How does a small protein take hold of the edge of a β-strand? The backbone there offers hydrogen bonds that water can satisfy too, and the side chains around it are a mixture of charged, polar and greasy. That is the problem posed by our target, an HPF/RaiA family ribosome-associated protein from Thiohalocapsa.

Here is the target: MSVRITGDTLALDRKLNRRINRLAADLGQSAPDQPLDLQARIAEEFDQLRGHRVRCELVATLPGKRQIIVREAQKKAEDAIDAAFGGLRTKLRRLRIRSLSKAGAADDLRATGT

And here is our starting minibinder, 78 residues long: GYKLKVDRDLNSGDFAILLVAKDSPEARRPFQRGPNVIPATSAEEAARKLREHVRREGVPISEAELERLIRRLERALQ

The predicted pose of the binder on its target:
């Protein structure tokens, strides 16, 4: 798994880098049969109604050039990062469930015996 | 005004910065390699290279704004 961070100077923040690296490592361990490359874009933005926010956009590139994109914005950078990784994990899990359902419903019955 | 665009590879820890005018098309583009991209491995290296870049290219950024951007960069890498 490769991890790149782009954006404004928040993308260099050591605490945010550690958080992204940890969450990416956890994601890679939960799906070792689906290697992915991850790009995170972290930047401050101004929302006229909500004030300053941090946007985190995650782009995961899967084998076969498939991409999953998640976008979150929160007042705190950590919250935007956590929410974006949560959304990405959910989308990856749904993708795996669909693949397993196609591959073998009969295998599920045998797997419960082991 | 001006801002810094950043690209960082977490595997190596190396990064690159790009100084852009906020109202320019470059401010909205994805980060791309080019002759104005400044690679660095530390805040000190980035600051030195950025000051040299501004002087060399005659970038019409004020010294106060340049130093503000450098301080933000240094704080982020602290």
């Amino acid at each position: 798994m490769s991890v790149r961070i782009t954006g404004d100077t928040l993308a260099l923040d050591r605490k945010l880098n550690r958080r992204i690296n940890r969450l990416a490592a956890d994601l890679g361990q939960s799906a070792p049969d689906q290697p992915l490359d991850l790009q995170a874009r972290i930047a401050e933005e101004f929302d006229q109604l909500r004030g300053h926010r941090v946007r985190c956009e995650l782009v995961a590139t899967l084998p076969g050039k498939r991409q999953i994109i998640v976008r979150e914005a929160q007042k705190k950078a950590e919250d935007a990062i956590d929410a974006a990784f949560g959304g990405l994990r959910t989308k990856l899990r749904r993708l795996r469930i669909r693949s397993l359902s196609k591959a073998g419903a009969a295998d599920d019955l045998r797997a419960t015996g082991t | 005004g001006y801002k810094l665009k950043v690209d960082r590879d977490l595997n190596s820890g190396d990064f690159a910065i790009l100084l852009v005018a906020k109202d320019s098309p470059e401010a909205r583009r994805p980060f791309q390699r080019g002759p104005n991209v400044i690679p660095a491995t530390s805040a000190e290296e980035a600051a030195r290279k950025l000051r040299e870049h501004v002087r060399r290219e005659g970038v019409p950024i004020s010294e106060a704004e340049l130093e503000r951007l450098i301080r933000r960069l240094e704080r982020a890498l602290q």

Every structure and effect we discuss comes from a model's prediction, and none is measured.

At the outset, the binder's first strand pairs with the target's backbone from Val3 to Gly7, and its second helix rests against target Leu12. We compare each candidate with the parent sequence, meaning the best design so far.

We begin with R8L, which is more likely to bind, by the model. In the first strand, binder Arg8 hydrogen-bonds to target Asn17 and the backbone of Leu12. Leucine gives up those bonds, keeps the backbone pairing with target Ile5, and lies against both Ile5 and Leu12. Covering these nonpolar side chains is probably worth more than the polar contacts it costs. This becomes the parent sequence.

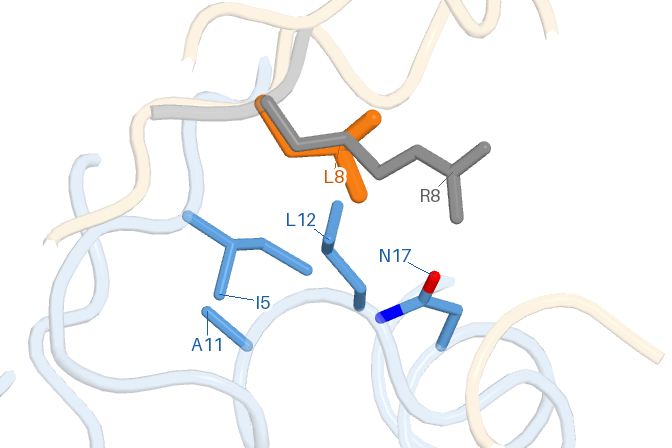
R8L, with the old side chain in gray, the new one in orange, and target Ile5, Ala11, Leu12 and Asn17 in blue. These views use one predicted model apiece and draw its polar contacts as dashes; a bond that most other predictions lack is treated as absent in the text.

Next, V6L, L8Q and D9K together bring a large predicted loss. In the parent's first strand, Val6 and Leu8 both touch target Leu12, and Asp9 forms a salt bridge with target Arg4. The model cannot place this candidate reliably. Crowding at position 6, polarity at 8 and charge repulsion at 9 are all plausible causes.

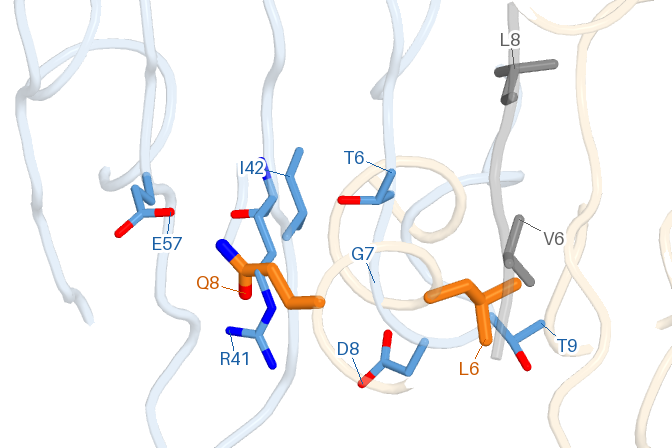
V6L and L8Q superimposed on the parent's pose, with target residues including Thr6, Gly7, Asp8 and Thr9.

For K5H, L10P and L77E, the predicted effect is strongly negative. Strand position 5 only grazes target Gly7 either way. The binder's loop residue Leu10, however, touches target Val3, Ile5, Asn17, Ile20 and Asn21. Proline, which has no amide hydrogen, touches only Val3 and loses the backbone bond to it. In the helix, Glu77 gives up leucine's contact with target Leu12. Either change could be costly.

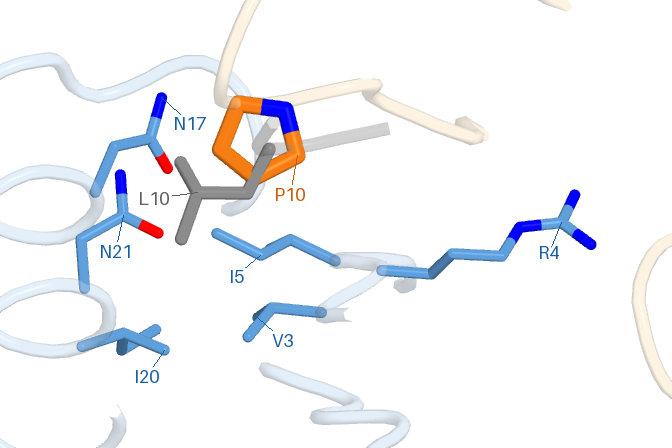
L10P beside target Val3, Arg4, Ile5, Asn17, Ile20 and Asn21.

Pairing D14N with A76L gives a predicted gain. Position 14, in the binder's second strand, has no lasting contact before or after. At the helix end, Ala76 touches target Leu12, whereas leucine reaches Thr9, Leu10 and Asp13 and retains the backbone bond to Arg14. That broader coverage is the likelier explanation, though the replacements are not tested separately. Both are carried forward.

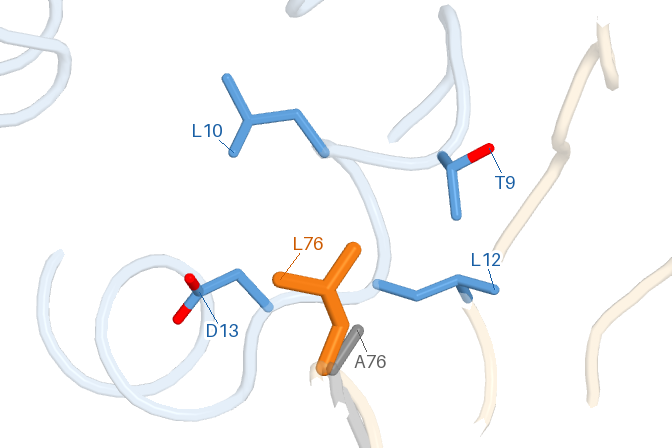
A76L with target Thr9, Leu10, Leu12 and Asp13.

L73K makes the design much less likely to bind, by the model. This helix position touches target Leu12 with either side chain, but the binder shifts, and its Arg72 loses contact with target Thr9. Presumably a charge is hard to accommodate beside this nonpolar surface. We keep the leucine.

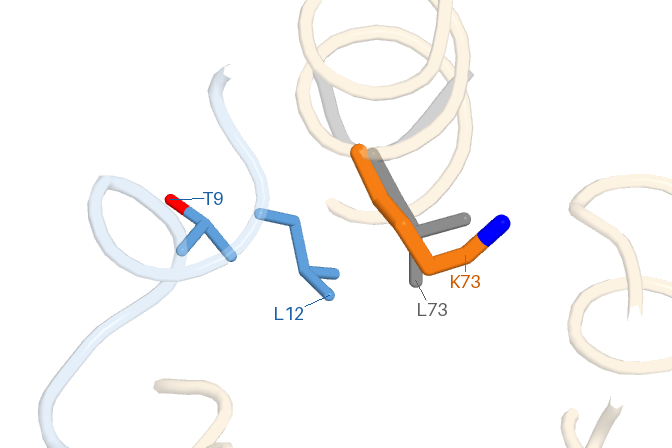
L73K next to target Thr9 and Leu12.

Now take L8I with L76A: a large predicted loss. Ile8 preserves the backbone bond and packing with target Ile5 and also touches Leu12. Ala76 returns to target Leu12, abandoning Thr9, Leu10 and Asp13. The shorter reach may account for some of the loss, but we cannot separate it from the effect of isoleucine's branching.

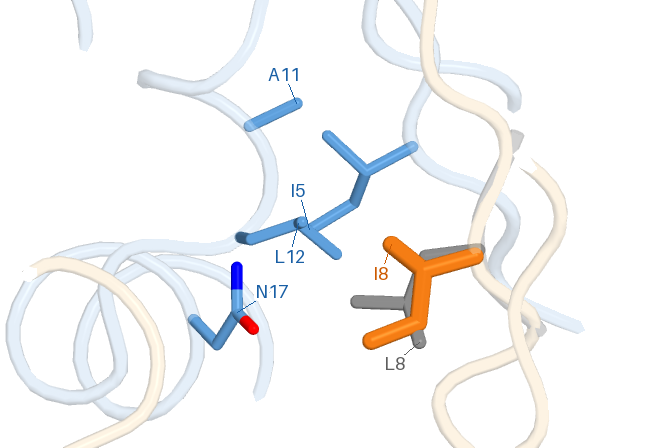
L8I among target Ile5, Ala11, Leu12 and Asn17.

With V6S, V37T and L77M, the predicted effect is positive. Like valine, binder Ser6 pairs with target Gly7 and touches Leu12, but it trades packing against Asp8 and Ala11 for a hydrogen bond to the Asp8 backbone. Loop position 37 makes no consistent contact, Met77 stays on target Leu12, and binder Leu73 takes over from Arg72 against target Thr9. The new hydrogen bond is an attractive explanation, although nothing isolates it. All three replacements enter the parent sequence.

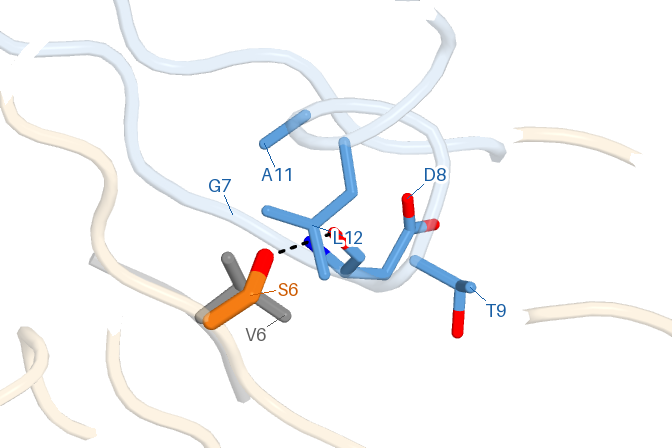
V6S with target Gly7, Asp8, Thr9, Ala11 and Leu12.

The candidate carrying L4I, D7T and L8K is far less likely to bind, by the model, and has no dependable placement. In the parent's strand, Leu4 merely brushes the target, Asp7 forms a salt bridge with target Arg4, and Leu8 covers target Ile5. Removing an acid while putting a positive charge beside that isoleucine could be doubly unfavorable.

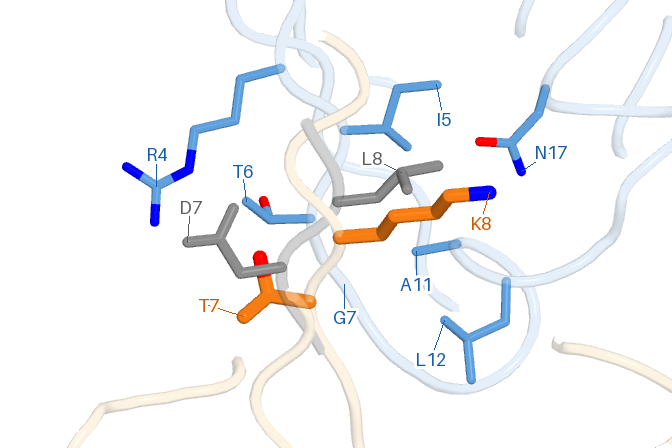
L8K and D7T near target Arg4, Ile5, Thr6 and Leu12.

Back in the helix, L73K and L76F produce a large predicted loss. The parent's two leucines together cover target Thr9, Leu10, Leu12 and Asp13, while the candidate's position is too uncertain to read contacts from. Since L73K is already damaging alone, we learn little about phenylalanine.

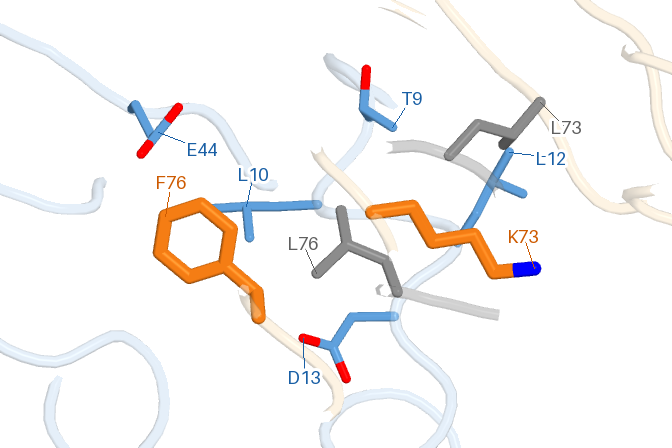
L76F and L73K overlaid on the parent's pose, with target Thr9, Leu10, Leu12, Asp13 and Glu44.

What about D7S? The predicted effect is roughly neutral. Binder Asp7 pairs its charge with target Arg4 and touches Thr6; serine simply hydrogen-bonds to Arg4. Meanwhile, binder Leu8 gains contact with target Asn17, and binder Arg33 is no longer near the like charge of Arg4. These changes may offset the missing salt bridge. The parent sequence retains Asp7.

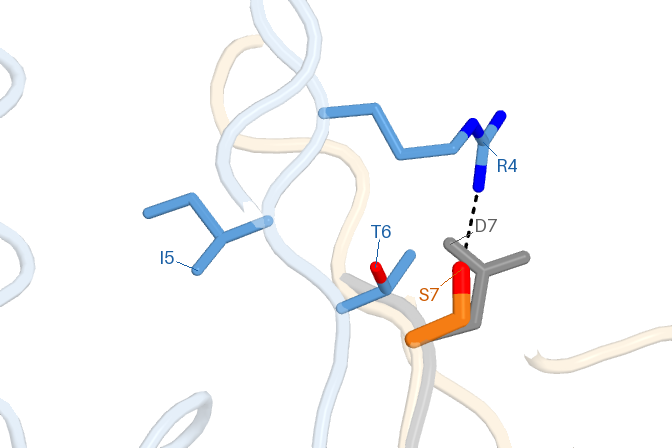
D7S opposite target Arg4, Ile5 and Thr6.

Combining L4T, S6F and D7Q has a strongly negative predicted effect, and the model settles on no convincing complex. Binder Leu4 has little contact to lose, but glutamine cannot reproduce the salt bridge to target Arg4. Phenylalanine lacks serine's hydroxyl for bonding to target Asp8 and may be too bulky beside that loop.

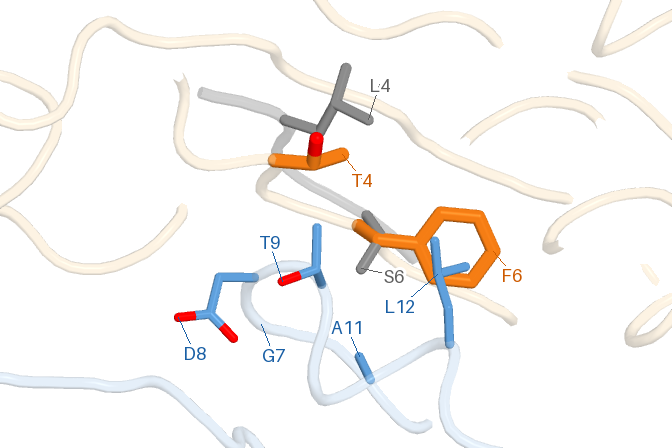
S6F and L4T with target Gly7, Asp8, Thr9, Ala11 and Leu12.

F15L plus M77Q is much less likely to bind, by the model. Binder Phe15, in the second strand, and Met77 both rest on target Leu12. Leu15 still does, but Gln77 hydrogen-bonds to its backbone instead. Binder Asn11 gains contacts at the target's N-terminus, while Leu8, Leu10 and Leu73 lose packing against target Ile5, Asn17 and Thr9, respectively. The added hydrogen bonds apparently do not repay the lost packing.

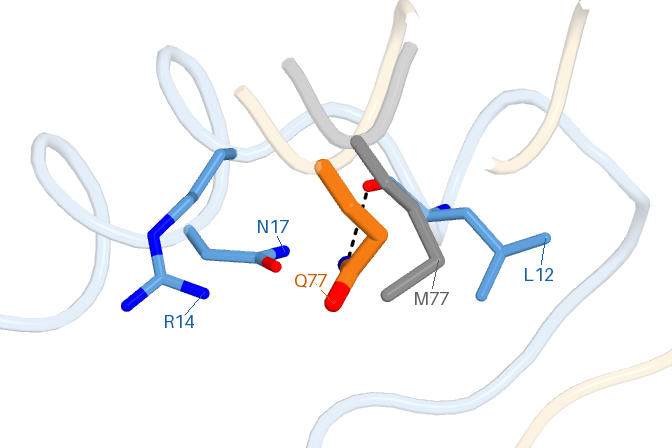
M77Q beside target Leu12, Arg14 and Asn17.

From L4R, S6T and L8F we get a large predicted loss. The parent's Leu4 skims the target, its Ser6 bonds to target Asp8, and its Leu8 meets target Ile5. The candidate offers no trustworthy arrangement for comparison. Threonine keeps a hydroxyl, so its extra methyl, the ring at position 8 or the charge at 4 may be responsible.

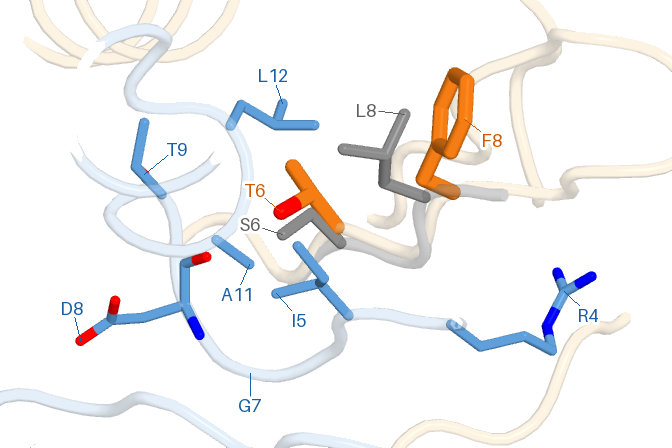
S6T and L8F laid onto the parent's pose, with target residues including Ile5, Gly7, Asp8 and Leu12.

For S6Q, D7K and D9E, the predicted effect is sharply negative, and the binder's location is unresolved. The parent's Asp7 and Asp9 both form salt bridges with target Arg4. Reversing one charge and lengthening the other acid could upset that arrangement, while glutamine may be too long to copy serine's bond to target Asp8.

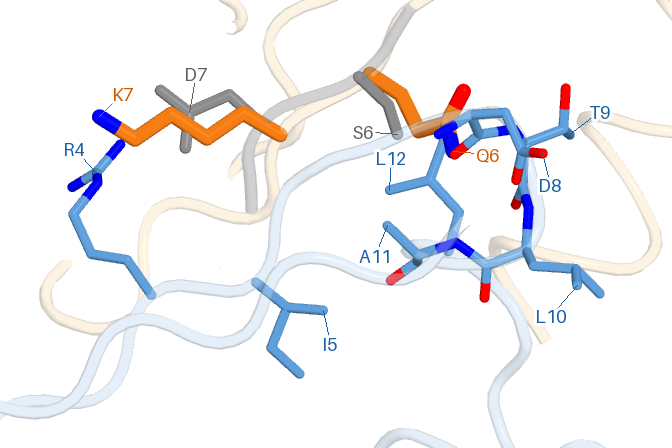
S6Q and D7K superimposed on the parent's pose, near target Arg4, Ile5, Asp8 and Thr9.

In the binder's loop, L10K and N11G give a large predicted loss. Lysine still touches target Val3 and Asn21 but lacks leucine's contacts with Ile5 and Asn17 and its backbone bond to Val3. Gly11 loses asparagine's glancing contacts, and the salt bridge from binder Asp9 to target Arg4 disappears. This end of the strand pairing seems to fray.

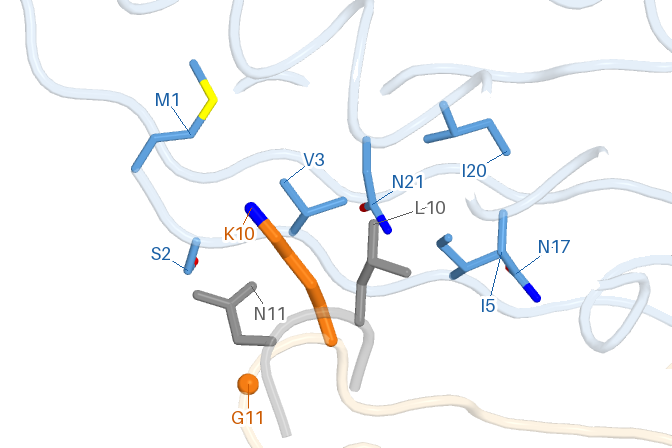
L10K and N11G with target residues including Val3, Ile5, Asn17 and Asn21.

L4Y leaves the design far less likely to bind, by the model. Binder Leu4 only grazes target Gly7 through Thr9, whereas tyrosine presses against Thr9. Binder Ser6 and Arg72 gain contacts too, but Leu73 loses target Thr9 and Leu76 loses target Leu10. The ring may displace the helix's packing, though the contacts do not fully explain so large a drop.

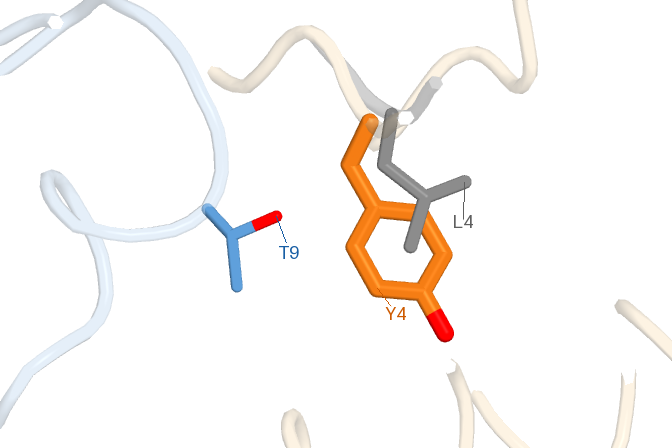
L4Y next to target Thr9.

The best design overall therefore carries R8L, D14N, A76L, V6S, V37T and L77M. It represents a large predicted gain over the start, and its interface is modelled with confidence.

Its sequence is: GYKLKSDLDLNSGNFAILLVAKDSPEARRPFQRGPNTIPATSAEEAARKLREHVRREGVPISEAELERLIRRLERLMQ

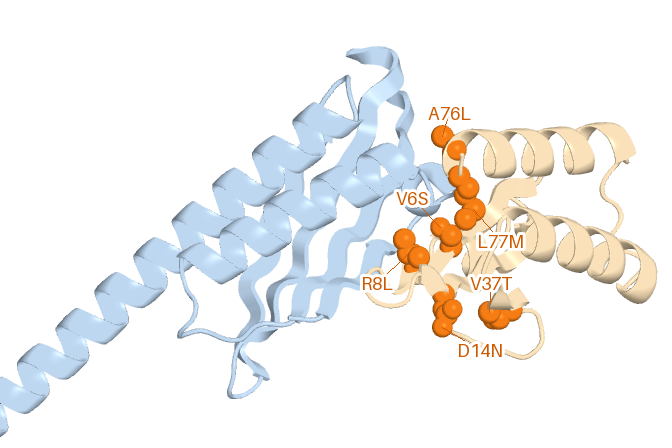
The final complex, with the target pale blue, the binder pale orange, and side chains that differ from the start as orange spheres.

So what does this target want? The predictions favor a binder whose positions 6, 8 and 10 pair with the backbone of target Gly7, Ile5 and Val3. They favor a small residue at 6, with serine able to bond to the target's loop, and leucines at 8 and 10 to cover target Ile5. Aspartates at binder positions 7 and 9 meet target Arg4, although serine serves about as well at 7. Alongside the strand, they favor nonpolar side chains: binder Phe15, Leu73 and Met77 around target Leu12, and Leu76 reaching target Thr9 and Leu10.

The clearest things to avoid in the binder are lysine at 73 and tyrosine at 4, each a large predicted loss alone. The combined replacements also caution, less specifically, against bulk at 6, positive charge facing target Arg4, proline at 10, and polar or charged side chains at 8, 10 and 77.